One arginine gives this site its character: a long, positively charged side chain on a helix, surrounded by small and greasy residues. In the starting design, three residues of the binder's third loop gather around it. What should a binder place there, and around it?

The target is the sporulation and cell division protein SsgA from Actinomycetospora, and the binder is a nanobody. All structures and outcomes below are computed; none has been measured.

Target sequence: MRVPVVLELVRADRPPVPARVELRYTGAEPYAVLLAFPTAHAREVVWRFSRALLAQGLIEAAGEGDVRLRPLDAPGPDEVVEIELRSPGERALFRAPHEVLRAYLARTQEHIAFGTEHEWLDLDHAVAMLRLAPPTSGVRDVG
Starting nanobody: DVQLQASGGGSVQAGGSLRLSCVASQNISSFISIGWYRQVPGSQRERVALIIAGREIYAGSVEGRFTISRDNAKNSIYLQMNNLKPEDSAVYYCRAMNNNVYWGQGTQVTVSS

Backbone model:
């Protein structure tokens, strides 16, 4: 699932600029959401973080590692969520409409309900357990 | 369209208990979050307790005294309020969120000293 969205990139001492990005969700990673930023020449930077963190950030300030979210305005049609992304020596601040983020999460919920994510990993786990036996290379860890 | 019907408010002496109920017109497991807010006149609504992303979260002022729970078969959530204090007096609102935000009508809780 891929949802194109427009965020605002917050800049020090300058007006914010629009950032066209893409929100992604896949059943292969049911606990995670992906935020994809296009760069030059059809390249992209992808941030992976907890779907539960995103949901909590719609209600109150929440953070995990290099990703922090907080609602900035009172509830209403103009409510925005600040998204802070940190990397070594750098941070970026974005603003997303609250409506856009909750619509995205609602679509992920229709696909995989919160609290049921482990059920979607049971098949993948079973396949991974079968792969613990080495098929060709000879040596494997004792599991 | 989602409708939320809150009930169970009333008057109680300090130290007493009340149980609030909220019945949704659709399956409550479909919401990103569902729970309770409260409002004292002249103030903004504040979060009391929510079920969100499979977790229960509480305002610090009610933690250990209030318990949120749900019954999916009845499309209902509940707020068990124990050891009530006069400062818990407010209008309590049920709130649900999916792609939209829905509010129920308020139910008054009054705690007398």
């Amino acid at each position: 699932m891929r949802v194109p969205v427009v965020l605002e990139l917050v800049r020090a001492d300058r007006p914010p600029v629009p950032a066209r990005v893409e929100l992604r969700y896949t059943g292969a990673e049911p606990y995670a959401v992906l935020l994809a930023f296009p760069t030059a020449h059809a390249r992209e930077v992808v941030w992976r973080f907890s779907r539960a963190l995103l949901a909590q950030g719609l209600i109150e300030a929440a953070g995990e590692g290099d990703v922090r979210l907080r609602p900035l305005d009172a509830p209403g049609p103009d409510e925005v969520v600040e998204i802070e992304l940190r990397s070594p020596g750098e941070r970026a601040l974005f603003r997303a409409p609250h409506e856009v983020l909750r619509a995205y999460l609602a679509r992920t919920q229709e696909h995989i309900a919160f609290g049921t994510e482990h059920e979607w990993l049971d098949l993948d786990h079973a396949v991974a357990m079968l792969r613990l036996a080495p098929p060709t290379s000879g040596v494997r860890d004792v599991g | 369209d989602v409708q939320l019907q809150a009930s169970g408010g009333g008057s109680v002496q300090a130290g007493g208990s009340l149980r609030l109920s909220c019945v949704a017109s659709q399956n409550i497991s479909s919401f990103i979050s569902i729970g309770w807010y409260r409002q004292v006149p002249g103030s903004q609504r504040e979060r009391v307790a929510l079920i969100i992303a499979g977790r229960e979260i509480y305002a610090g002022s009610v933690e250990g005294r209030f318990t949120i729970s749900r019954d999916n078969a009845k499309n209902s959530i509940y707020l068990q309020m124990n050891n009530l204090k006069p400062e818990d007096s407010a209008v309590y609102y049920c709130r649900a969120m999916n792609n939209n935000v829905y509010w129920g009508q308020g139910t008054q809780v009054t705690v007398s000293s």

Numbering simply runs along each chain, not by an antibody scheme. The arginine is the target's Arg102. The binder's Met97 and Val101 rest against it, and the backbone of Asn99 hydrogen-bonds to it. Elsewhere, the binder's Arg47 forms a salt bridge with the target's Glu60, Ile32 sits against Leu105 and Ala106, and Ala53 meets Ala52 and Phe114. Each step below starts from the running best, which at first is this design.

## Step 1: positions 33, 57 and 98

What happens when p.Ser33Arg + p.Ile57Gly + p.Asn98Glu changes one residue in each of the three loops?

The triple replacement is predicted to impair binding severely, and the running best stays. Before the change, all three side chains make only light contact: Ser33 with Ile59, Ile57 with Glu60, and Asn98 with Arg102 and Ala106. Afterwards the model cannot place the binder reliably, so there are no new contacts to compare and no way to divide the blame.

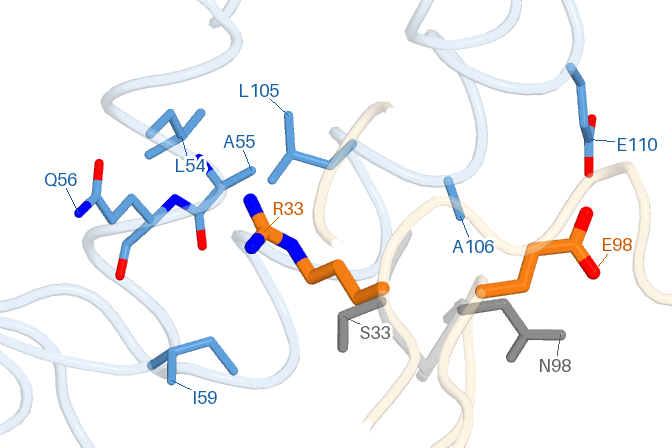
Close-up of p.Ser33Arg and p.Asn98Glu laid onto the earlier design's pose, near target residues Ile59 and Ala106; old side chains are gray, new ones orange and the target's residues blue. Dashes in these pictures mark polar contacts in a single prediction; the discussion ignores those that don't recur across predictions.

## Step 2: positions 33, 99 and 101

Does p.Ser33His + p.Asn99Gly + p.Val101Pro, one replacement in the first loop and two in the third, help?

Predicted binding is about unchanged, so the replacements are not kept. His33 gains a side-chain hydrogen bond to the backbone of Ala55 and rests on Ala55 and Ile59. Against that, Gly99 keeps its backbone hydrogen bond to Arg102 but loses Ala103, and Pro101 touches Arg102 more lightly than valine did. Gains and losses plausibly cancel, since glycine has no side chain to cover Ala103.

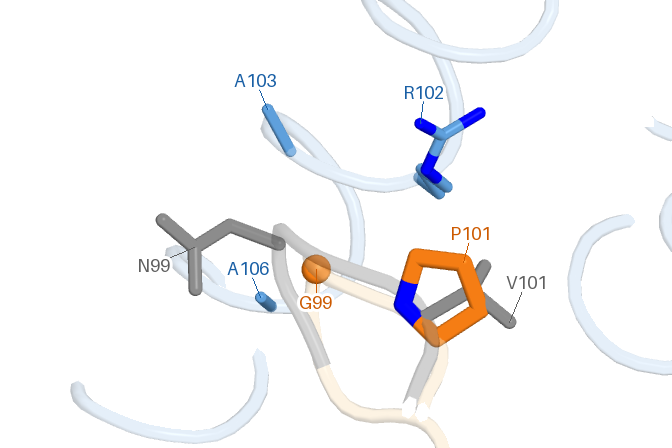
Close-up of p.Asn99Gly and p.Val101Pro near target residues Arg102, Ala103 and Ala106.

## Step 3: positions 53, 57 and 98

Can larger or reshaped greasy side chains do better, in p.Ala53Leu + p.Ile57Val + p.Asn98Met?

By the model, this version is far less likely to bind, and it is dropped. Yet Leu53 holds Ala52 and Phe114 and adds Ala55, while Val57 and Met98 keep the light contacts of their predecessors. The one recorded loss is Ile32's contact with Ala106. That seems too little to explain so large a drop, a reminder that more contact need not mean better predicted binding.

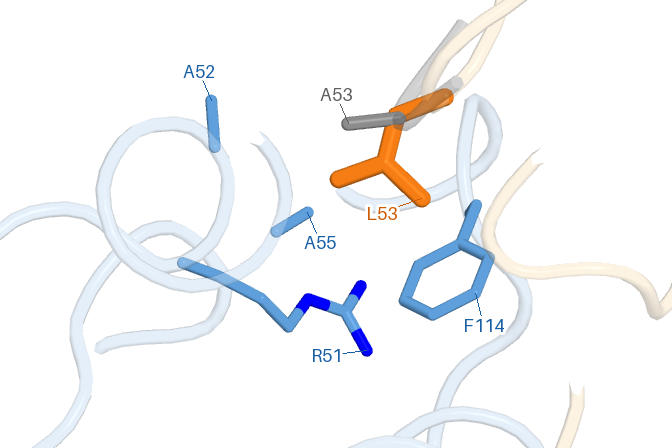
Close-up of p.Ala53Leu near target residues Ala52, Ala55 and Phe114.

## Step 4: position 50

What does p.Leu50Met, a swap of one greasy side chain for another in the second loop, change?

Predicted affinity is about the same, and leucine stays. Both side chains rest against Ile59. The neighbors Ile52 and Ile57 pick up contacts with Gln56 and Glu60, without a visible benefit. The likely reason for the tie is that both residues are hydrophobic and similar in size.

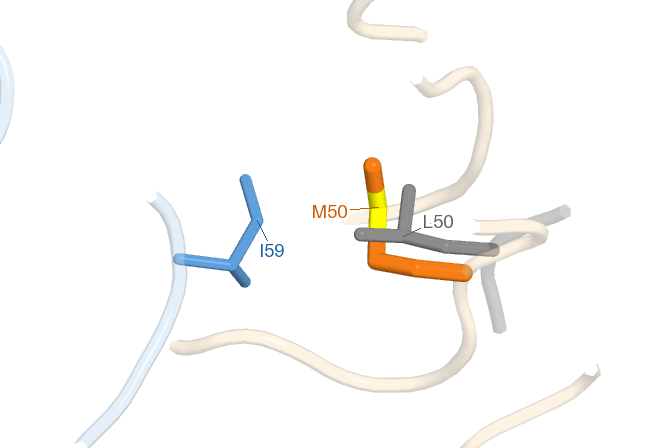
Close-up of p.Leu50Met near target residue Ile59.

## Step 5: position 100

Does a negative charge near the target's arginine pay off, as p.Asn100Asp would test?

There is no clear change in predicted binding, so asparagine remains. Both residues touch Arg102 only lightly. Opposite charges attract, but no salt bridge appears in the model, which may be why the charge earns nothing.

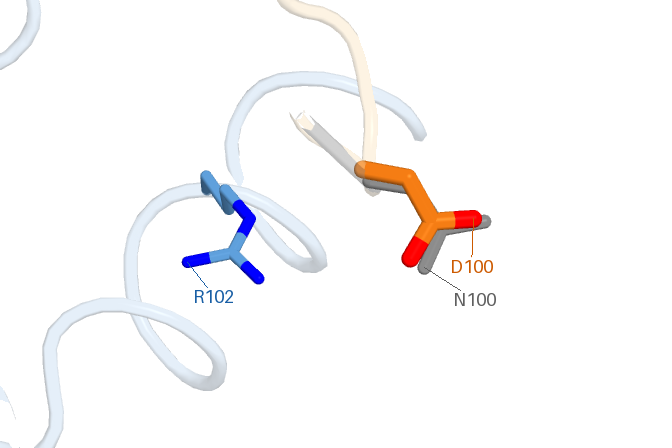
Close-up of p.Asn100Asp near target residue Arg102.

## Step 6: position 98

How does p.Asn98Leu, a greasy residue for a polar one in the third loop, fare on its own?

Predicted binding is weaker, and the replacement is rejected. Leu98 brushes Arg102 and Ala106 just as asparagine did, so its own contacts reveal little. Nearby, however, Val101 no longer rests on Arg102, and that loss may contribute.

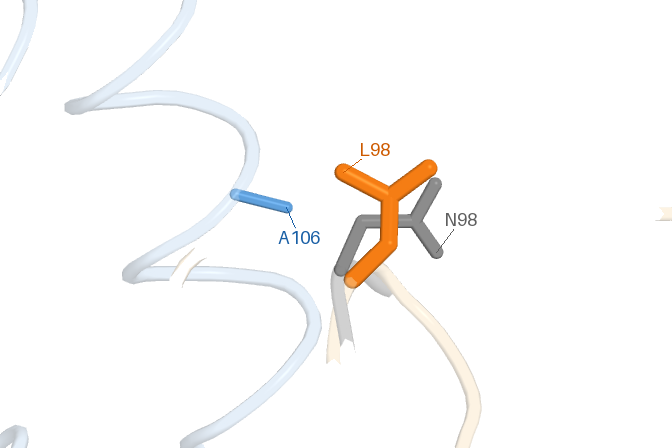
Close-up of p.Asn98Leu near target residue Ala106.

## Step 7: positions 32, 33 and 98

What follows from p.Ile32Leu + p.Ser33Ala + p.Asn98Phe, two replacements in the first loop and one in the third?

The combination is predicted to impair binding badly, and the running best stands. Leu32 actually spreads further than isoleucine, reaching Arg102 and Gln109 as well as Leu105 and Ala106. Ala33 loses the light touch on Ile59, Phe98 contacts what Asn98 did, and Ser29 gives up its backbone hydrogen bond to Gln109. That lost bond may matter, but the step cannot say which replacement does the harm.

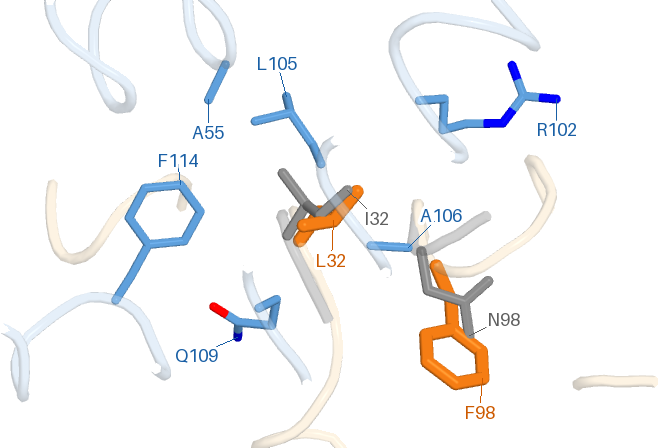
Close-up of p.Ile32Leu and p.Asn98Phe near target residues Arg102, Leu105, Ala106 and Gln109.

## Step 8: position 95

Is the arginine at the start of the third loop needed, or can p.Arg95Ala remove it?

Predicted binding is essentially unchanged, and the arginine is retained. It only grazes Ile59 in this design, and alanine has no steady contact at all. Little contact is lost, which fits the small effect.

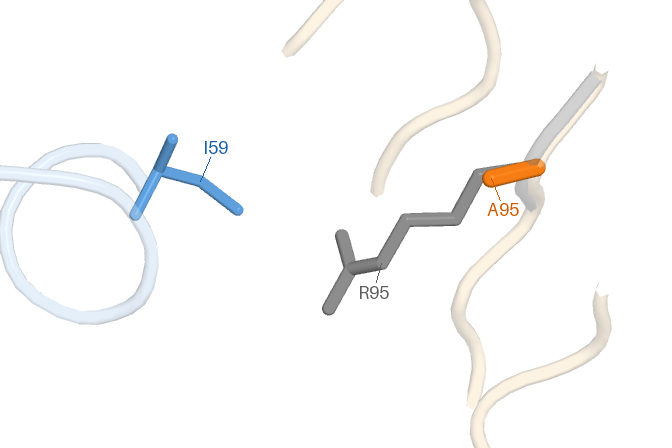
Close-up of p.Arg95Ala near target residue Ile59.

## Step 9: position 99

Asparagine 99 lies in the third loop; what does the smaller p.Asn99Ser do?

It is predicted to improve binding, and Ser99 joins the running best. The listed contacts are the same before and after: a backbone hydrogen bond to Arg102 and packing against Ala103. They therefore do not explain the gain. Serine's smaller size may suit the spot beside Ala103, but that is only an inference.

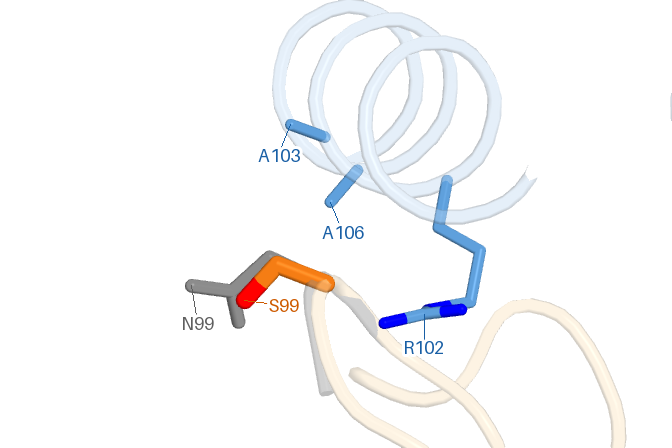
Close-up of p.Asn99Ser near target residues Arg102, Ala103 and Ala106.

## Step 10: positions 30, 52 and 54

What does p.Ser30Val + p.Ile52Pro + p.Gly54Ser do to the first two loops?

The model makes this version much less likely to bind, and it is set aside. Ile52 had been resting on Ala55 and Ile59, while Ser30 and Gly54 lightly met Gln109 and Phe114. No dependable placement of the new version emerges. Proline restricts the backbone, so it may disturb the second loop, though the three replacements are not separated.

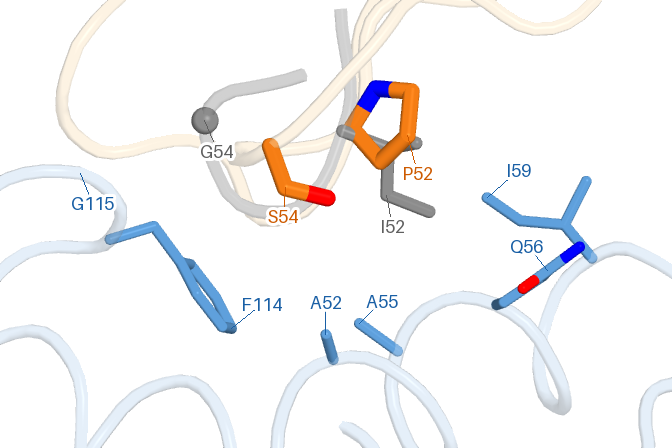
Close-up of p.Ile52Pro and p.Gly54Ser near target residues Ala55, Ile59 and Phe114.

## Step 11: position 100

If a charge at position 100 changes little, what about no side chain at all, in p.Asn100Gly?

Again predicted binding stays level, and the replacement is not adopted. Gly100 keeps a light contact with Arg102, as asparagine did. The side chain here seems to contribute little.

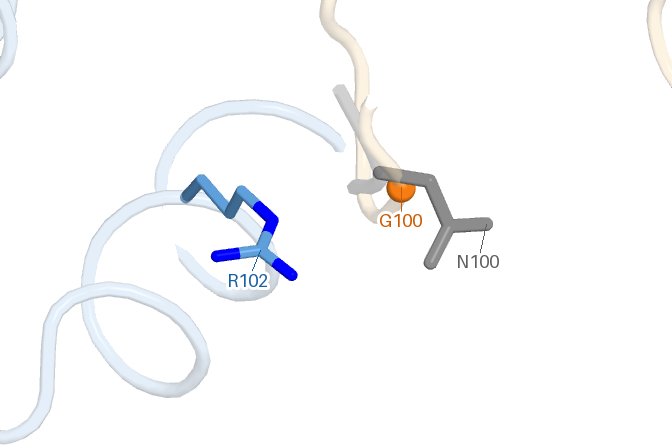
Close-up of p.Asn100Gly near target residue Arg102.

## Step 12: position 33

Can the first loop accept a negative charge, in p.Ser33Asp?

Predicted affinity is lower, so serine stays. Both residues touch Ile59 only lightly. A charged group beside a hydrophobic isoleucine gains no partner there, which may account for the loss.

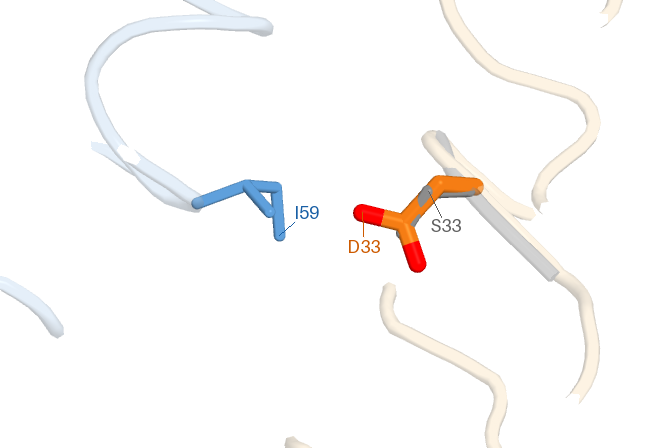
Close-up of p.Ser33Asp near target residue Ile59.

## Step 13: positions 54, 57 and 100

What do p.Gly54Leu + p.Ile57Lys in the second loop and p.Asn100Gly in the third do together?

Predicted binding is stronger, and all three enter the running best. Leu54 now rests squarely on Phe114, where glycine made only slight contact. Lys57 lightly reaches Gln56 and Glu60, whereas Ile57 had no steady contact in the previous best. Arg47 also gains a side-chain hydrogen bond to the backbone of Ile59, while Leu50 lets go of Ile59 and Ala53 of Ala52. Greasy contact between Leu54 and Phe114 is a plausible source of the gain, but the step does not isolate it.

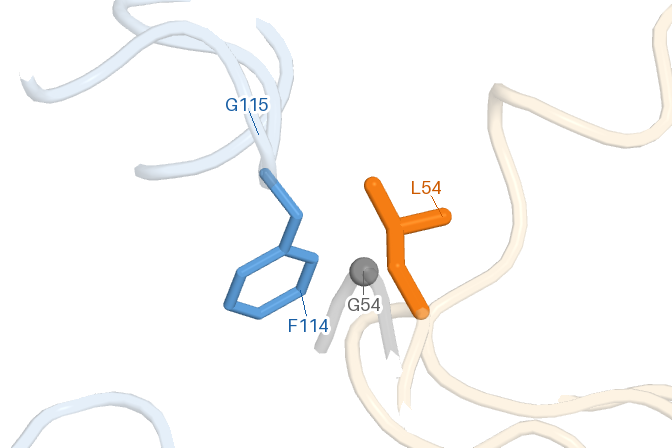
Close-up of p.Gly54Leu near target residues Phe114 and Gly115.

## Step 14: position 30

Does a long, charged side chain in the first loop help, as in p.Ser30Arg?

It makes no clear difference to predicted binding, and serine is kept. Arg30 forms hydrogen bonds with Gln109 through both its backbone and its side chain, where Ser30 touched it lightly. In exchange, Ser29 loses its backbone hydrogen bond to Gln109 and Ser99 its contact with Ala103. The trade may simply balance.

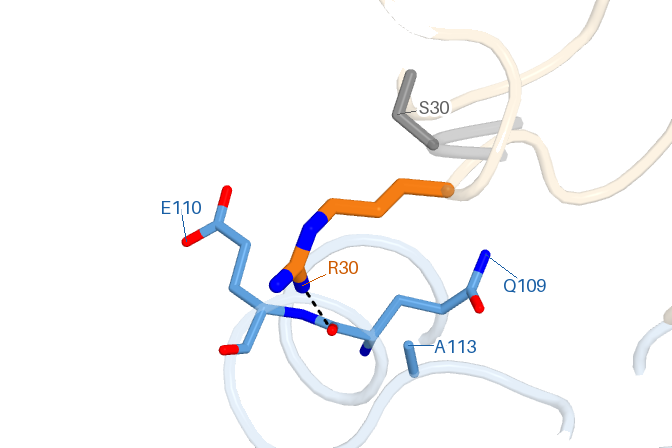
Close-up of p.Ser30Arg near target residue Gln109.

## Step 15: position 31

What if the aromatic ring beside it goes, in p.Phe31Asn?

The replacement is predicted to weaken binding, and phenylalanine stays. The backbone hydrogen bond from position 31 to Gln109 survives. Ser29 and Ser99 lose the same contacts as in the previous step, which showed no clear change, so those losses alone are not a convincing explanation. The missing aromatic ring may matter in a way the contacts do not show.

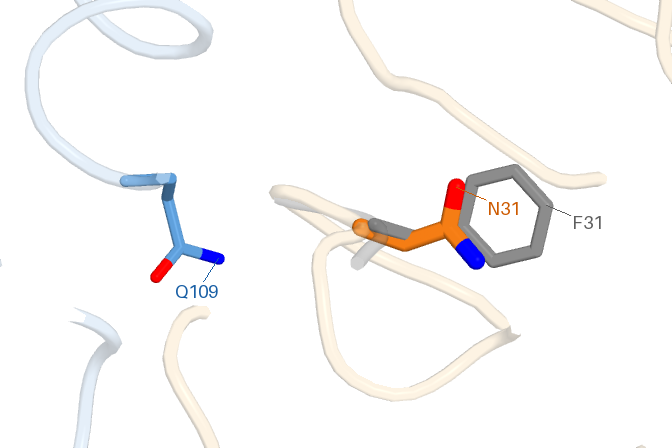
Close-up of p.Phe31Asn near target residue Gln109.

## Step 16: positions 53, 57 and 99

Can p.Ala53Gln + p.Lys57His + p.Ser99Val improve on the second and third loops?

Predicted binding is reduced, and none of the three is kept. Gln53 makes a side-chain hydrogen bond to the backbone of Ala52 and covers Ala52, Ala55 and Phe114, well beyond what alanine managed. His57 loses Lys57's light contact with Glu60, and Val99 matches serine's contacts. The gains at position 53 do not rescue the set, and the contacts do not show why.

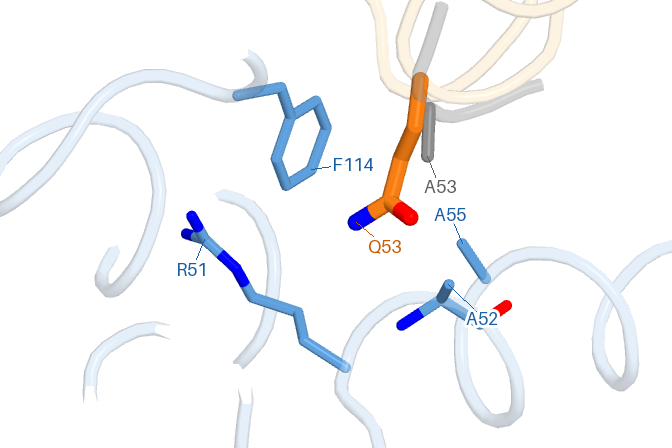
Close-up of p.Ala53Gln near target residues Ala52, Ala55 and Phe114.

## Step 17: positions 52, 57 and 101

What comes of p.Ile52Val + p.Lys57Ile + p.Val101Ile, which restores the original isoleucine at position 57?

This version is more likely to bind, by the model, and becomes the running best with all three replacements. Val52 keeps Ala55 and Ile59 but gives up Gln56. Ile57 rests firmly against Glu60, and Ile101 holds Arg102 while adding Asp78. Arg47's hydrogen bond to Ile59 and Met97's contact with Ile59 disappear. The larger Ile101 may help by covering more of the target, though its share is not isolated.

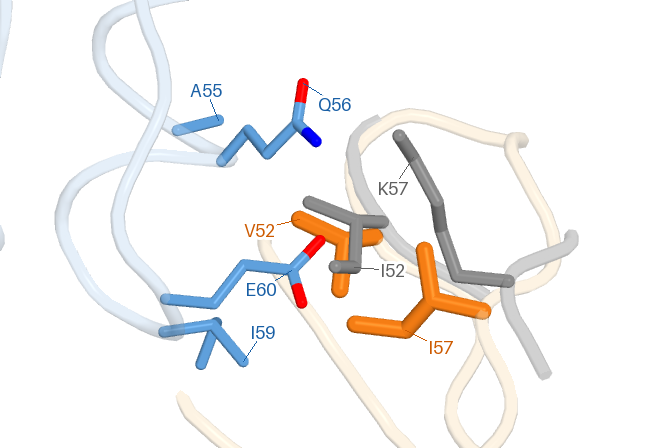
Close-up of p.Ile52Val and p.Lys57Ile near target residues Ala55, Ile59 and Glu60.

## Step 18: positions 33, 53 and 97

Would p.Ser33Met + p.Ala53Trp + p.Met97His, one replacement per loop, add anything?

Predicted binding is far weaker, and the running best is untouched. Ala53 had been resting on Phe114 and Met97 on Leu58 and Arg102, with Ser33 near Ile59. The model finds no trustworthy placement for the new version. Tryptophan is much larger than alanine and may not fit, but the other two replacements could be equally at fault.

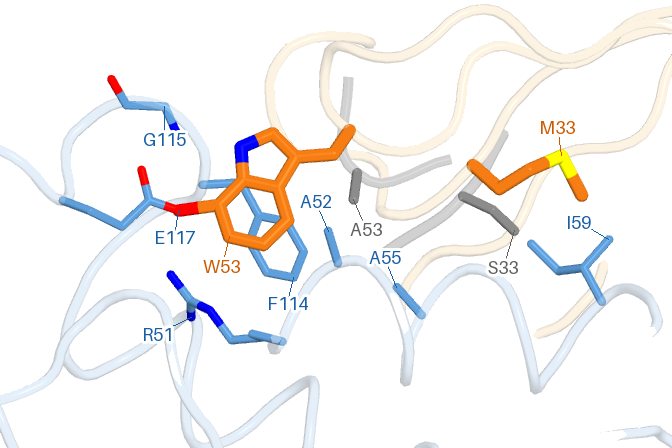
Close-up of p.Ser33Met and p.Ala53Trp near target residues Ala55, Ile59 and Phe114.

## The overall best

The design from step 17 finishes as the overall best, with predicted binding far stronger than the start's. It differs from the start by p.Ile52Val + p.Gly54Leu + p.Asn99Ser + p.Asn100Gly + p.Val101Ile.

Final nanobody: DVQLQASGGGSVQAGGSLRLSCVASQNISSFISIGWYRQVPGSQRERVALIVALREIYAGSVEGRFTISRDNAKNSIYLQMNNLKPEDSAVYYCRAMNSGIYWGQGTQVTVSS

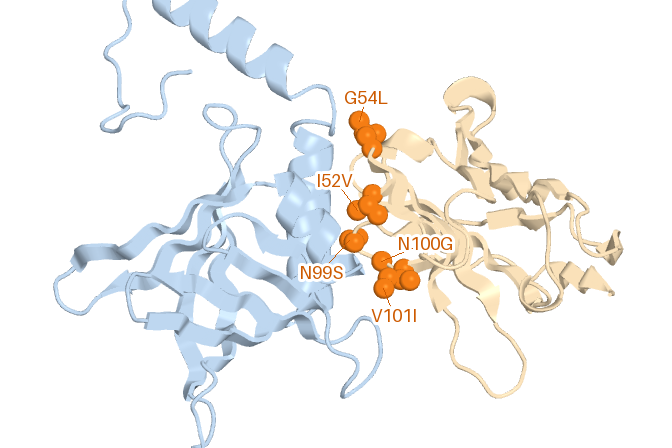
The whole final complex, with the target in pale blue, the binder in pale orange and the side chains that differ from the start as orange spheres.

## What this target wants from a binder

Around Arg102, the predictions favor a compact third loop. Serine at 99 is the clearest lesson, because it improved the prediction alone; valine there came only in a losing set. Position 101 appears to suit an aliphatic residue, with isoleucine reaching both Arg102 and Asp78. Met97 covers Leu58 and Arg102, and its only replacement, histidine, failed in company. Asparagine is the safer choice at 98: leucine alone was worse, and glutamate, methionine and phenylalanine all sat in losing sets. Position 100 is tolerant.

Against Phe114, leucine at 54 looks favorable, though it arrived with other changes. Next to it, alanine at 53 is best left small: leucine, glutamine and tryptophan all appeared in losing combinations, even when they added contacts. Valine or isoleucine suits 52, facing Ala55 and Ile59, while proline is a risk. At 57, isoleucine against Glu60 belongs to the best design, but lysine also featured in an improvement, so the preference is loose.

In the first loop, Ile32 fills the greasy patch of Ala55, Leu105 and Ala106, and Phe31 is worth keeping. Serine at 33 is a sound default; aspartate alone was worse, and only histidine, in a mixed set, held level. The backbone hydrogen bond from Ser29 to Gln109 and the salt bridge from Arg47 to Glu60 are present at start and finish, and neither residue was ever replaced. Arg95 pairs with Asp78 in the final model, but its removal was tested only in the starting design, where it mattered little.

Above all, the predictions favor modest, well-matched side chains over bulk, and they caution against judging a replacement by its added contacts alone.